Side-chain swaps in a minibinder for a Tox-REase-2 domain protein

The target was a Tox-REase-2 domain-containing protein from Streptomyces bathyalis.

Target sequence: MRVSGSPEYGVHIPRGISASNRLMVDGMRDRDGMAVEAKYVKNEGRDCYRTVDELRRAHHGESRRDFMFEKDREELVKYQAAVQHPGNSEMRGVETVTNYRDAVPYWRVMMAAYGIKGYSRYVP

Starting binder: NKKRKRIKLLIEIIIKYMELYLEKVKELMKKNGDENFDFSDEEIFTDDELKELQKSVKKAMKLQ

In silico complex, binder last:
Amino acid sequence: MRVSGSPEYGVHIPRGISASNRLMVDGMRDRDGMAVEAKYVKNEGRDCYRTVDELRRAHHGESRRDFMFEKDREELVKYQAAVQHPGNSEMRGVETVTNYRDAVPYWRVMMAAYGIKGYSRYVP
Amino acid sequence: NKKRKRIKLLIEIIIKYMELYLEKVKELMKKNGDENFDFSDEEIFTDDELKELQKSVKKAMKLQ
Repeated sequence: MRVSGSPEYGVHIPRGISASNRLMVDGMRDRDGMAVEAKYVKNEGRDCYRTVDELRRAHHGESRRDFMFEKDREELVKYQAAVQHPGNSEMRGVETVTNYRDAVPYWRVMMAAYGIKGYSRYVP
Repeated sequence: NKKRKRIKLLIEIIIKYMELYLEKVKELMKKNGDENFDFSDEEIFTDDELKELQKSVKKAMKLQ
């Protein structure tokens, strides 16, 4: 329902990590307090940089994928701040959802690295 | 340059733990005998592994 008629959910974050004091998440699930974040991958994974193989390629040589990784890190800092923000009492964690199974380890480890409670799931 | 060196160190850490994640998943599949499985975050990494991951990331972010 989110795409077809529900507004995006705005949660509180401190200014300074963003120009805004709000972070827009794709959804908020009331039953467990998960902010749901869709991590869609195009072309059946052909353009996905969030796998072991693609990260190794970025690590060993110059790649524009470094920019994508840095963007993801900045987003995770916002998730971390949102989960900790006292104005977001209903928010208990973040669930990243992807249509590409090979990207699940990436999101799981990135969330763990920043101490973000929640889940990383594959949903076809 | 310094920012790029930090990014490369962070990527190395992330790859290491992605490989650890994949190894943990293989062990859980073998233990459970299930080709399709649903894991909670707590089932994949121990508290010590989580602490070490976060410590490594924090250290890398402090590098100049």

All structures and effects on binding described here were predicted computationally, and none was measured.

The first variant, L10G, E19R and L53M, scored level with the starting binder, which remained the parent sequence. In the first helix, G10 gave up most of leucine's packing on target F69 and R73, and R19 turned a salt bridge with target R56 into a like-charge pairing. In the second helix, M53 still covered target A112 and A113. A new salt bridge from binder K8 to target E62 may have offset the losses.

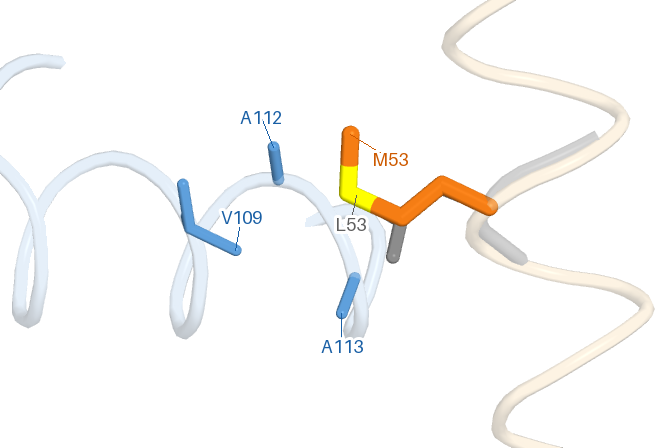
L53M beside target V109, A112 and A113, with the old side chain gray, the new one orange and target residues blue. Here and below, any dashes link polar atoms that lie close in one sampled model; the text counts only contacts that most of the models share.

With R4Y, Y21I and L53F, the modelled interface deteriorated, and the swaps were dropped. Y4 could not keep arginine's salt bridge with target D66, and I21 traded target R108 for V109. The bulkier F53 also reached V109 while binder F45 lost it, suggesting that the ring displaced a neighbour.

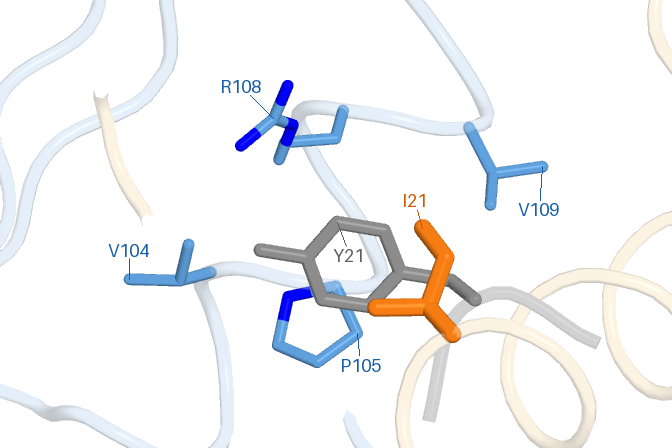
Y21I with target V104, P105, R108 and V109.

E12R, L50Q and V57E left the score about the same and were not kept. R12 settled against target H59, and Q50 lost a marginal contact with target A112. On the second helix, E57 packed on target A113 and Y114 and hydrogen-bonded to the tyrosine, both of which valine had only grazed. The added contacts brought no net benefit.

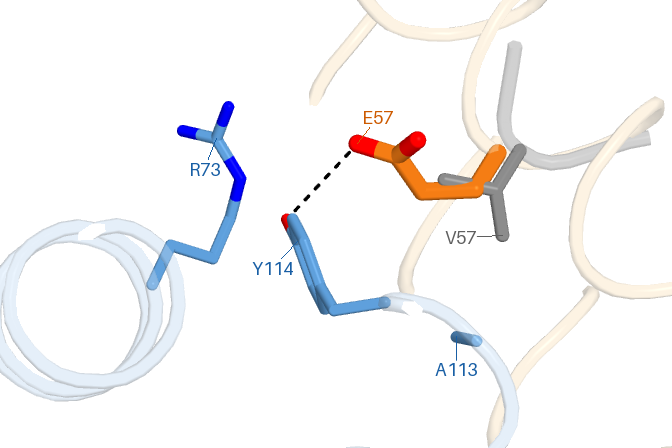
V57E with target R73, A113 and Y114.

The variant with I7T and F39Y scored above the parent sequence and replaced it. Isoleucine 7 had rested on target F69 and E70, whereas threonine lay against D66 and E70 and hydrogen-bonded to E70. A small hydroxyl side chain plausibly suited this acidic patch. Loop residue 39 made no lasting target contact before or after, although its contribution could not be separated.

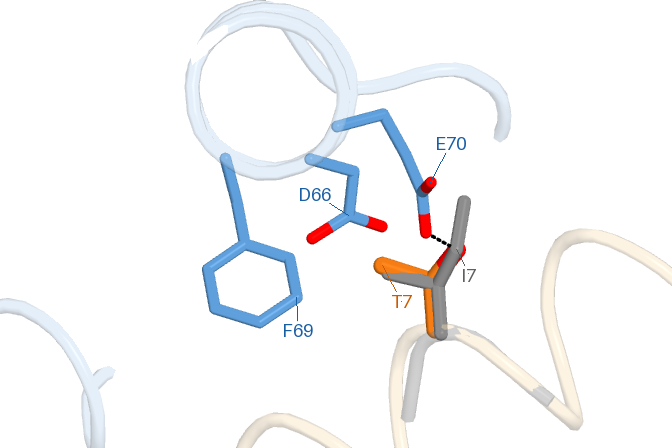
I7T with target D66, F69 and E70.

I11L, Y17R and S40A scored below the new parent sequence and were discarded. L11 kept isoleucine's contacts with target L55 and F69 and added A58 and H59. R17 lay on target V109 as tyrosine had, and A40 in the loop gained a backbone hydrogen bond to target R108. Binder T7 lost target D66 and binder M61 lost target R73, but the contacts gave no clear explanation.

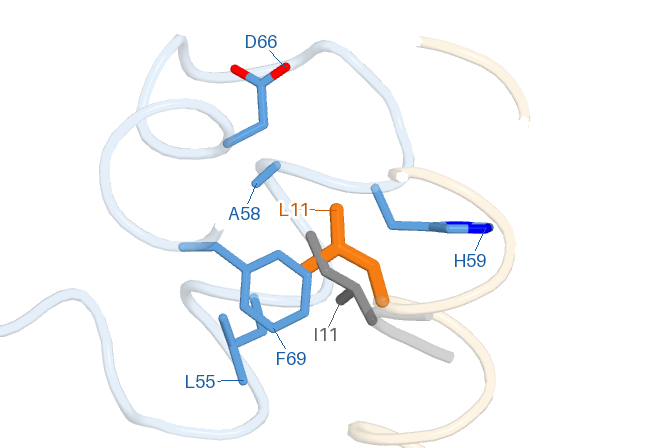
I11L with target L55, A58, H59, D66 and F69.

The modelled interface also deteriorated with L10A, I11A and L50A, so the parent sequence stayed. A10 only brushed target F69, A11 kept F69 but no longer reached target L55, and position 50 remained peripheral. Since an earlier variant had tolerated glycine at 10, lost hydrophobic bulk at 11 seemed the likelier cause, alone or together with the trimming beside it.

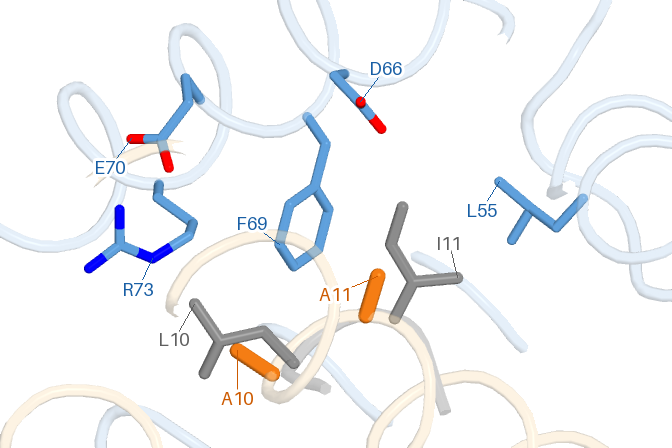
I11A and L10A with target L55, D66, F69, E70 and R73.

D41A, V57T and M61E improved the modelled interface, and all were carried into the parent sequence. Methionine 61 had simply packed on target R73. Glutamate kept that contact and added a salt bridge to it and a hydrogen bond to target Y114, a good chemical match for a basic group beside a hydroxyl. T57 packed on target A113 and Y114, while loop residue A41 only skimmed target R108 and A112. E61 offered the clearest rationale, but was not tested alone.

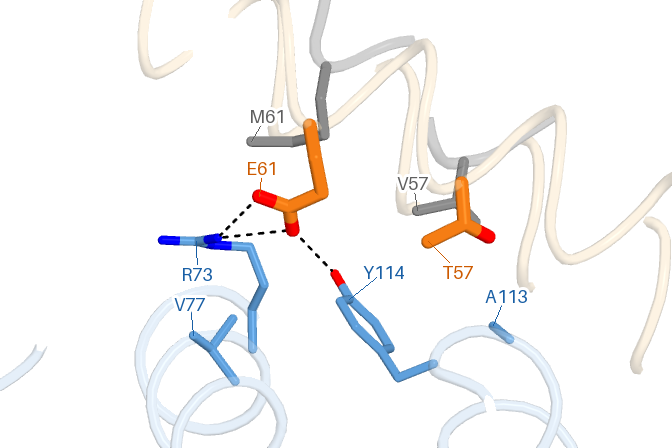
M61E and V57T with target R73, V77, A113 and Y114.

K8R, M18I and F37H scored on a par with the updated parent sequence, which was retained. R8 lost lysine's packing and backbone hydrogen bond with target H59, and H37 in the loop left target P105. I18 lost target T51 but preserved methionine's packing on V52, P105, Y106 and V109. The lost contacts appeared dispensable.

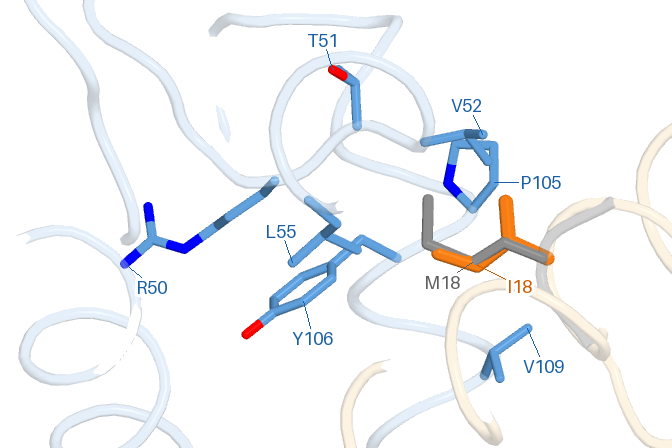
M18I with target T51, V52, P105, Y106 and V109.

A variant carrying R6E, E12D and L22R scored below the parent sequence and was set aside. Binder R6 had formed a salt bridge with target E70 while sitting near the like-charged R73, and E6 paired with R73 instead. Binder E61 lost its packing on R73, perhaps through competition for that arginine. D12 gained a hydrogen bond to target H59, and R22 placed a charge against the nonpolar target P105, another possible cost.

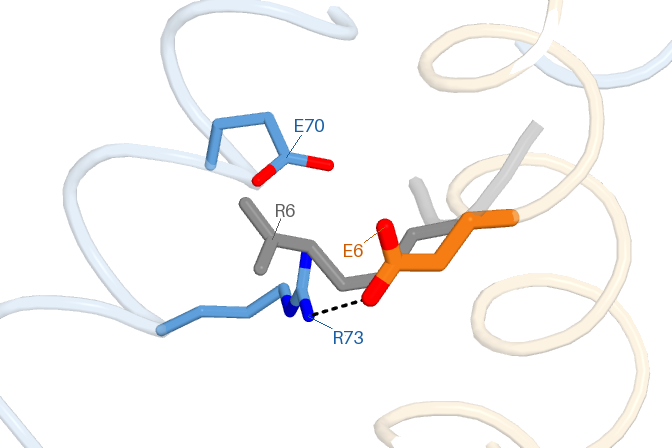
R6E with target E70 and R73.

K3R and Q54T made no real difference and were not adopted. Either basic residue at 3 made only glancing contact with target E70. T54 lost glutamine's packing on target A113 but kept the hydrogen bond to the backbone of A112, which a shorter polar side chain could evidently supply.

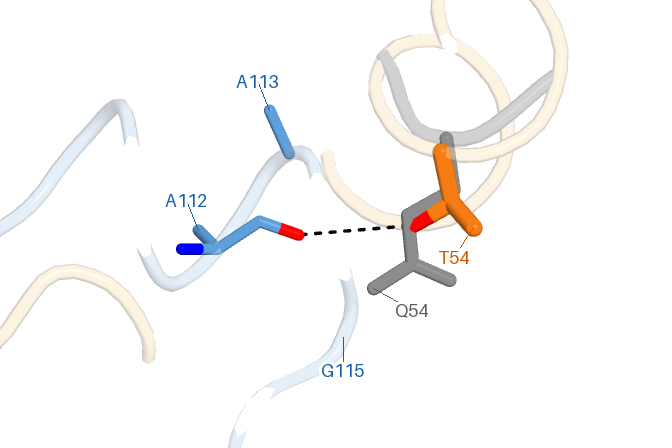
Q54T with target A112, A113 and G115.

The modelled interface held steady with M18N and L50W, and the parent sequence was unchanged. The small, polar N18 kept target V52 and P105 but lost T51, Y106 and V109, while W50 packed on target A112, which leucine had scarcely reached. Either tryptophan compensated, or position 18 mattered less than its broad contacts implied.

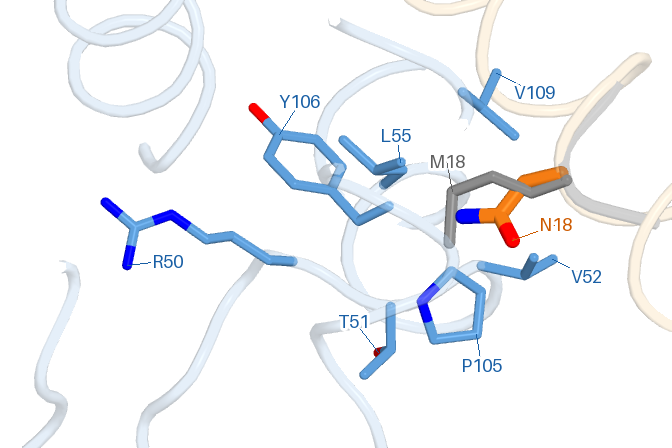
M18N with target T51, V52, P105, Y106 and V109.

K8P and Y21F likewise scored level and were not taken forward. P8 largely withdrew from target H59. Without the hydroxyl, F21 lost its hydrogen bond and packing with target R108, but the ring stayed on P105 and V109. A new backbone hydrogen bond from binder F37 to R108 may have made up the difference.

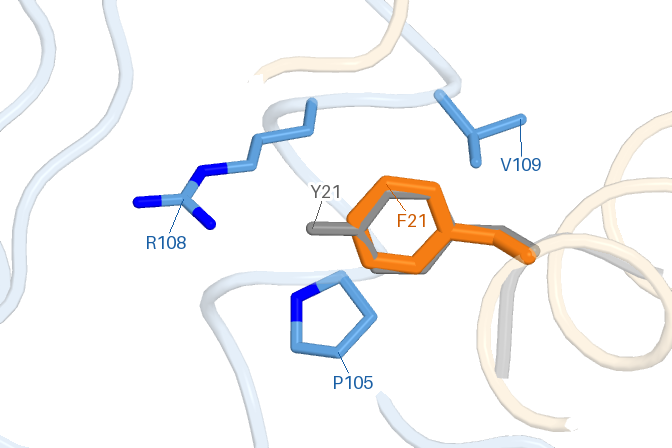
Y21F with target P105, R108 and V109.

For K8H, I11R and L22I, the score was again similar, leaving the parent sequence in place. H8 lost target H59, and I22 covered target P105 as leucine had. R11 still packed on target L55 and F69 and formed a salt bridge with D66. Arginine's long aliphatic stem probably stood in for isoleucine in a way that alanine could not.

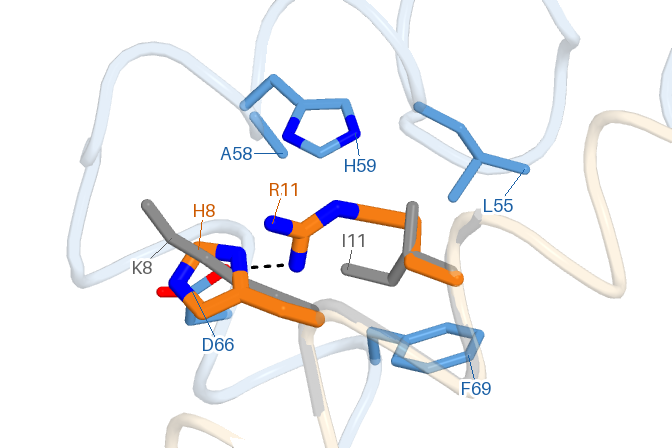
I11R and K8H with target L55, A58, H59, D66 and F69.

R6F, L22M and E61R made the modelled interface deteriorate, and none was kept. F6 packed on target R73 but gave up the salt bridge with E70, while M22 stayed on target P105. R61 lost glutamate's salt bridge with R73 and hydrogen bond to Y114, making only faint contact with target V77 and Y114. Removing complementary charges from both helices was the likely cost.

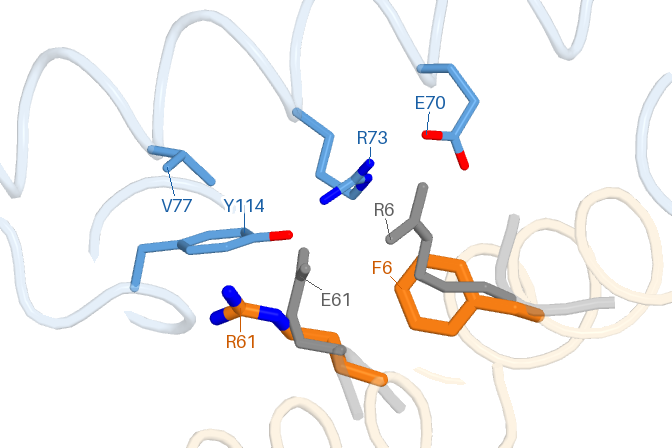
E61R and R6F with target E70, R73, V77 and Y114.

The variant with I15A, Y39F and L53E scored far below the parent sequence and was rejected. It could not be placed reliably on the target, so its contacts were unknown. In the parent sequence, I15 packed on target L55 and R56, L53 covered target A112 and A113, and Y39 made a backbone hydrogen bond to target R108. Shrinking one hydrophobic anchor and charging another may have undermined both helices. Y39F seemed less suspect, as earlier designs had carried phenylalanine there.

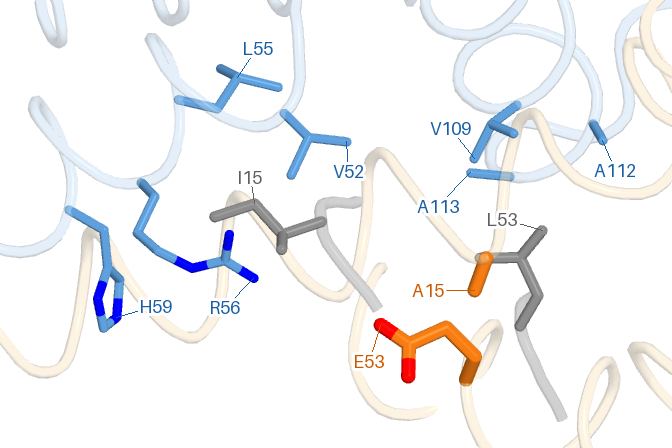
L53E and I15A, laid onto the earlier design's pose, with target L55, R56, A112 and A113.

Y21F, L22Y and E61D scored below the parent sequence, which stood. F21 packed only on target P105, and the larger Y22 added target V52 to its P105 contact. D61 kept the salt bridge with target R73 and the hydrogen bond to Y114, but the shorter chain no longer packed on R73. Y21F had been tolerated before, pointing tentatively to bulk at 22 or lost reach at 61.

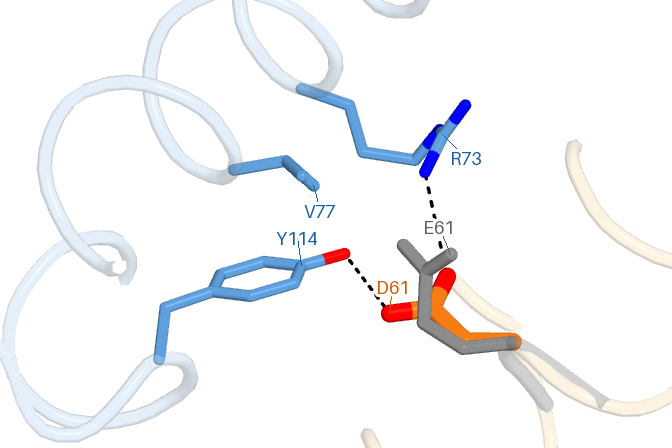
E61D with target R73, V77 and Y114.

T7H, I14W and D38Y produced no appreciable change in score and were not retained. H7 hydrogen-bonded to target D66 instead of E70. W14 kept target F69 and M110 but traded Y106 and V109 for L55, R73 and L76. In the loop, Y38 replaced a salt bridge to target R108 with a backbone hydrogen bond and reached target R101, V104 and Y122. The larger side chains rearranged contacts without a predicted gain.

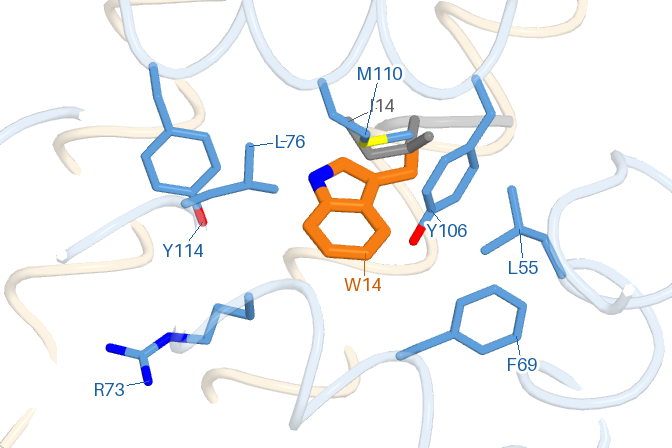
I14W with target L55, F69, R73, L76, Y106 and M110.

The best design was therefore the parent sequence carrying I7T, F39Y, D41A, V57T and M61E. It scored above the starting binder, and its interface was predicted with confidence.

Final binder: NKKRKRTKLLIEIIIKYMELYLEKVKELMKKNGDENFDYSAEEIFTDDELKELQKSTKKAEKLQ

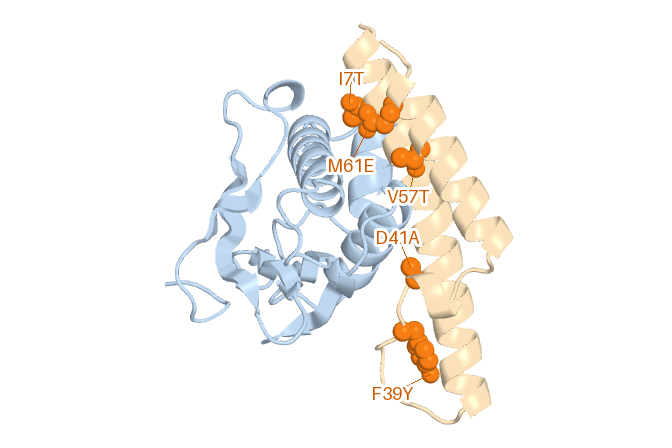
The final complex, with the target pale blue, the binder pale orange and side chains that differ from the start shown as orange spheres.

With every swap made in combination, the lessons for single positions remained inferences. The predictions favored a hydrophobic face on the first helix, with binder I11, I14 and I15 covering target L55, F69 and M110, and an aromatic ring at 21 and a leucine-sized residue at 22 against target P105. On the second helix, they favored leucine or methionine at 53 over target A112 and A113. Binder positions 8 and 18 were more forgiving.

Around that core, the predictions favored matched polar groups: binder R6 and T7 facing target E70, T57 against target A113 and Y114, and above all glutamate at 61, reaching both target R73 and Y114. They argued against variants with alanine at 11 or 15, a charge or bulky ring at 53, loss of arginine at 6, or a shortened or reversed charge at 61. Extra contacts alone did not ensure better predicted binding.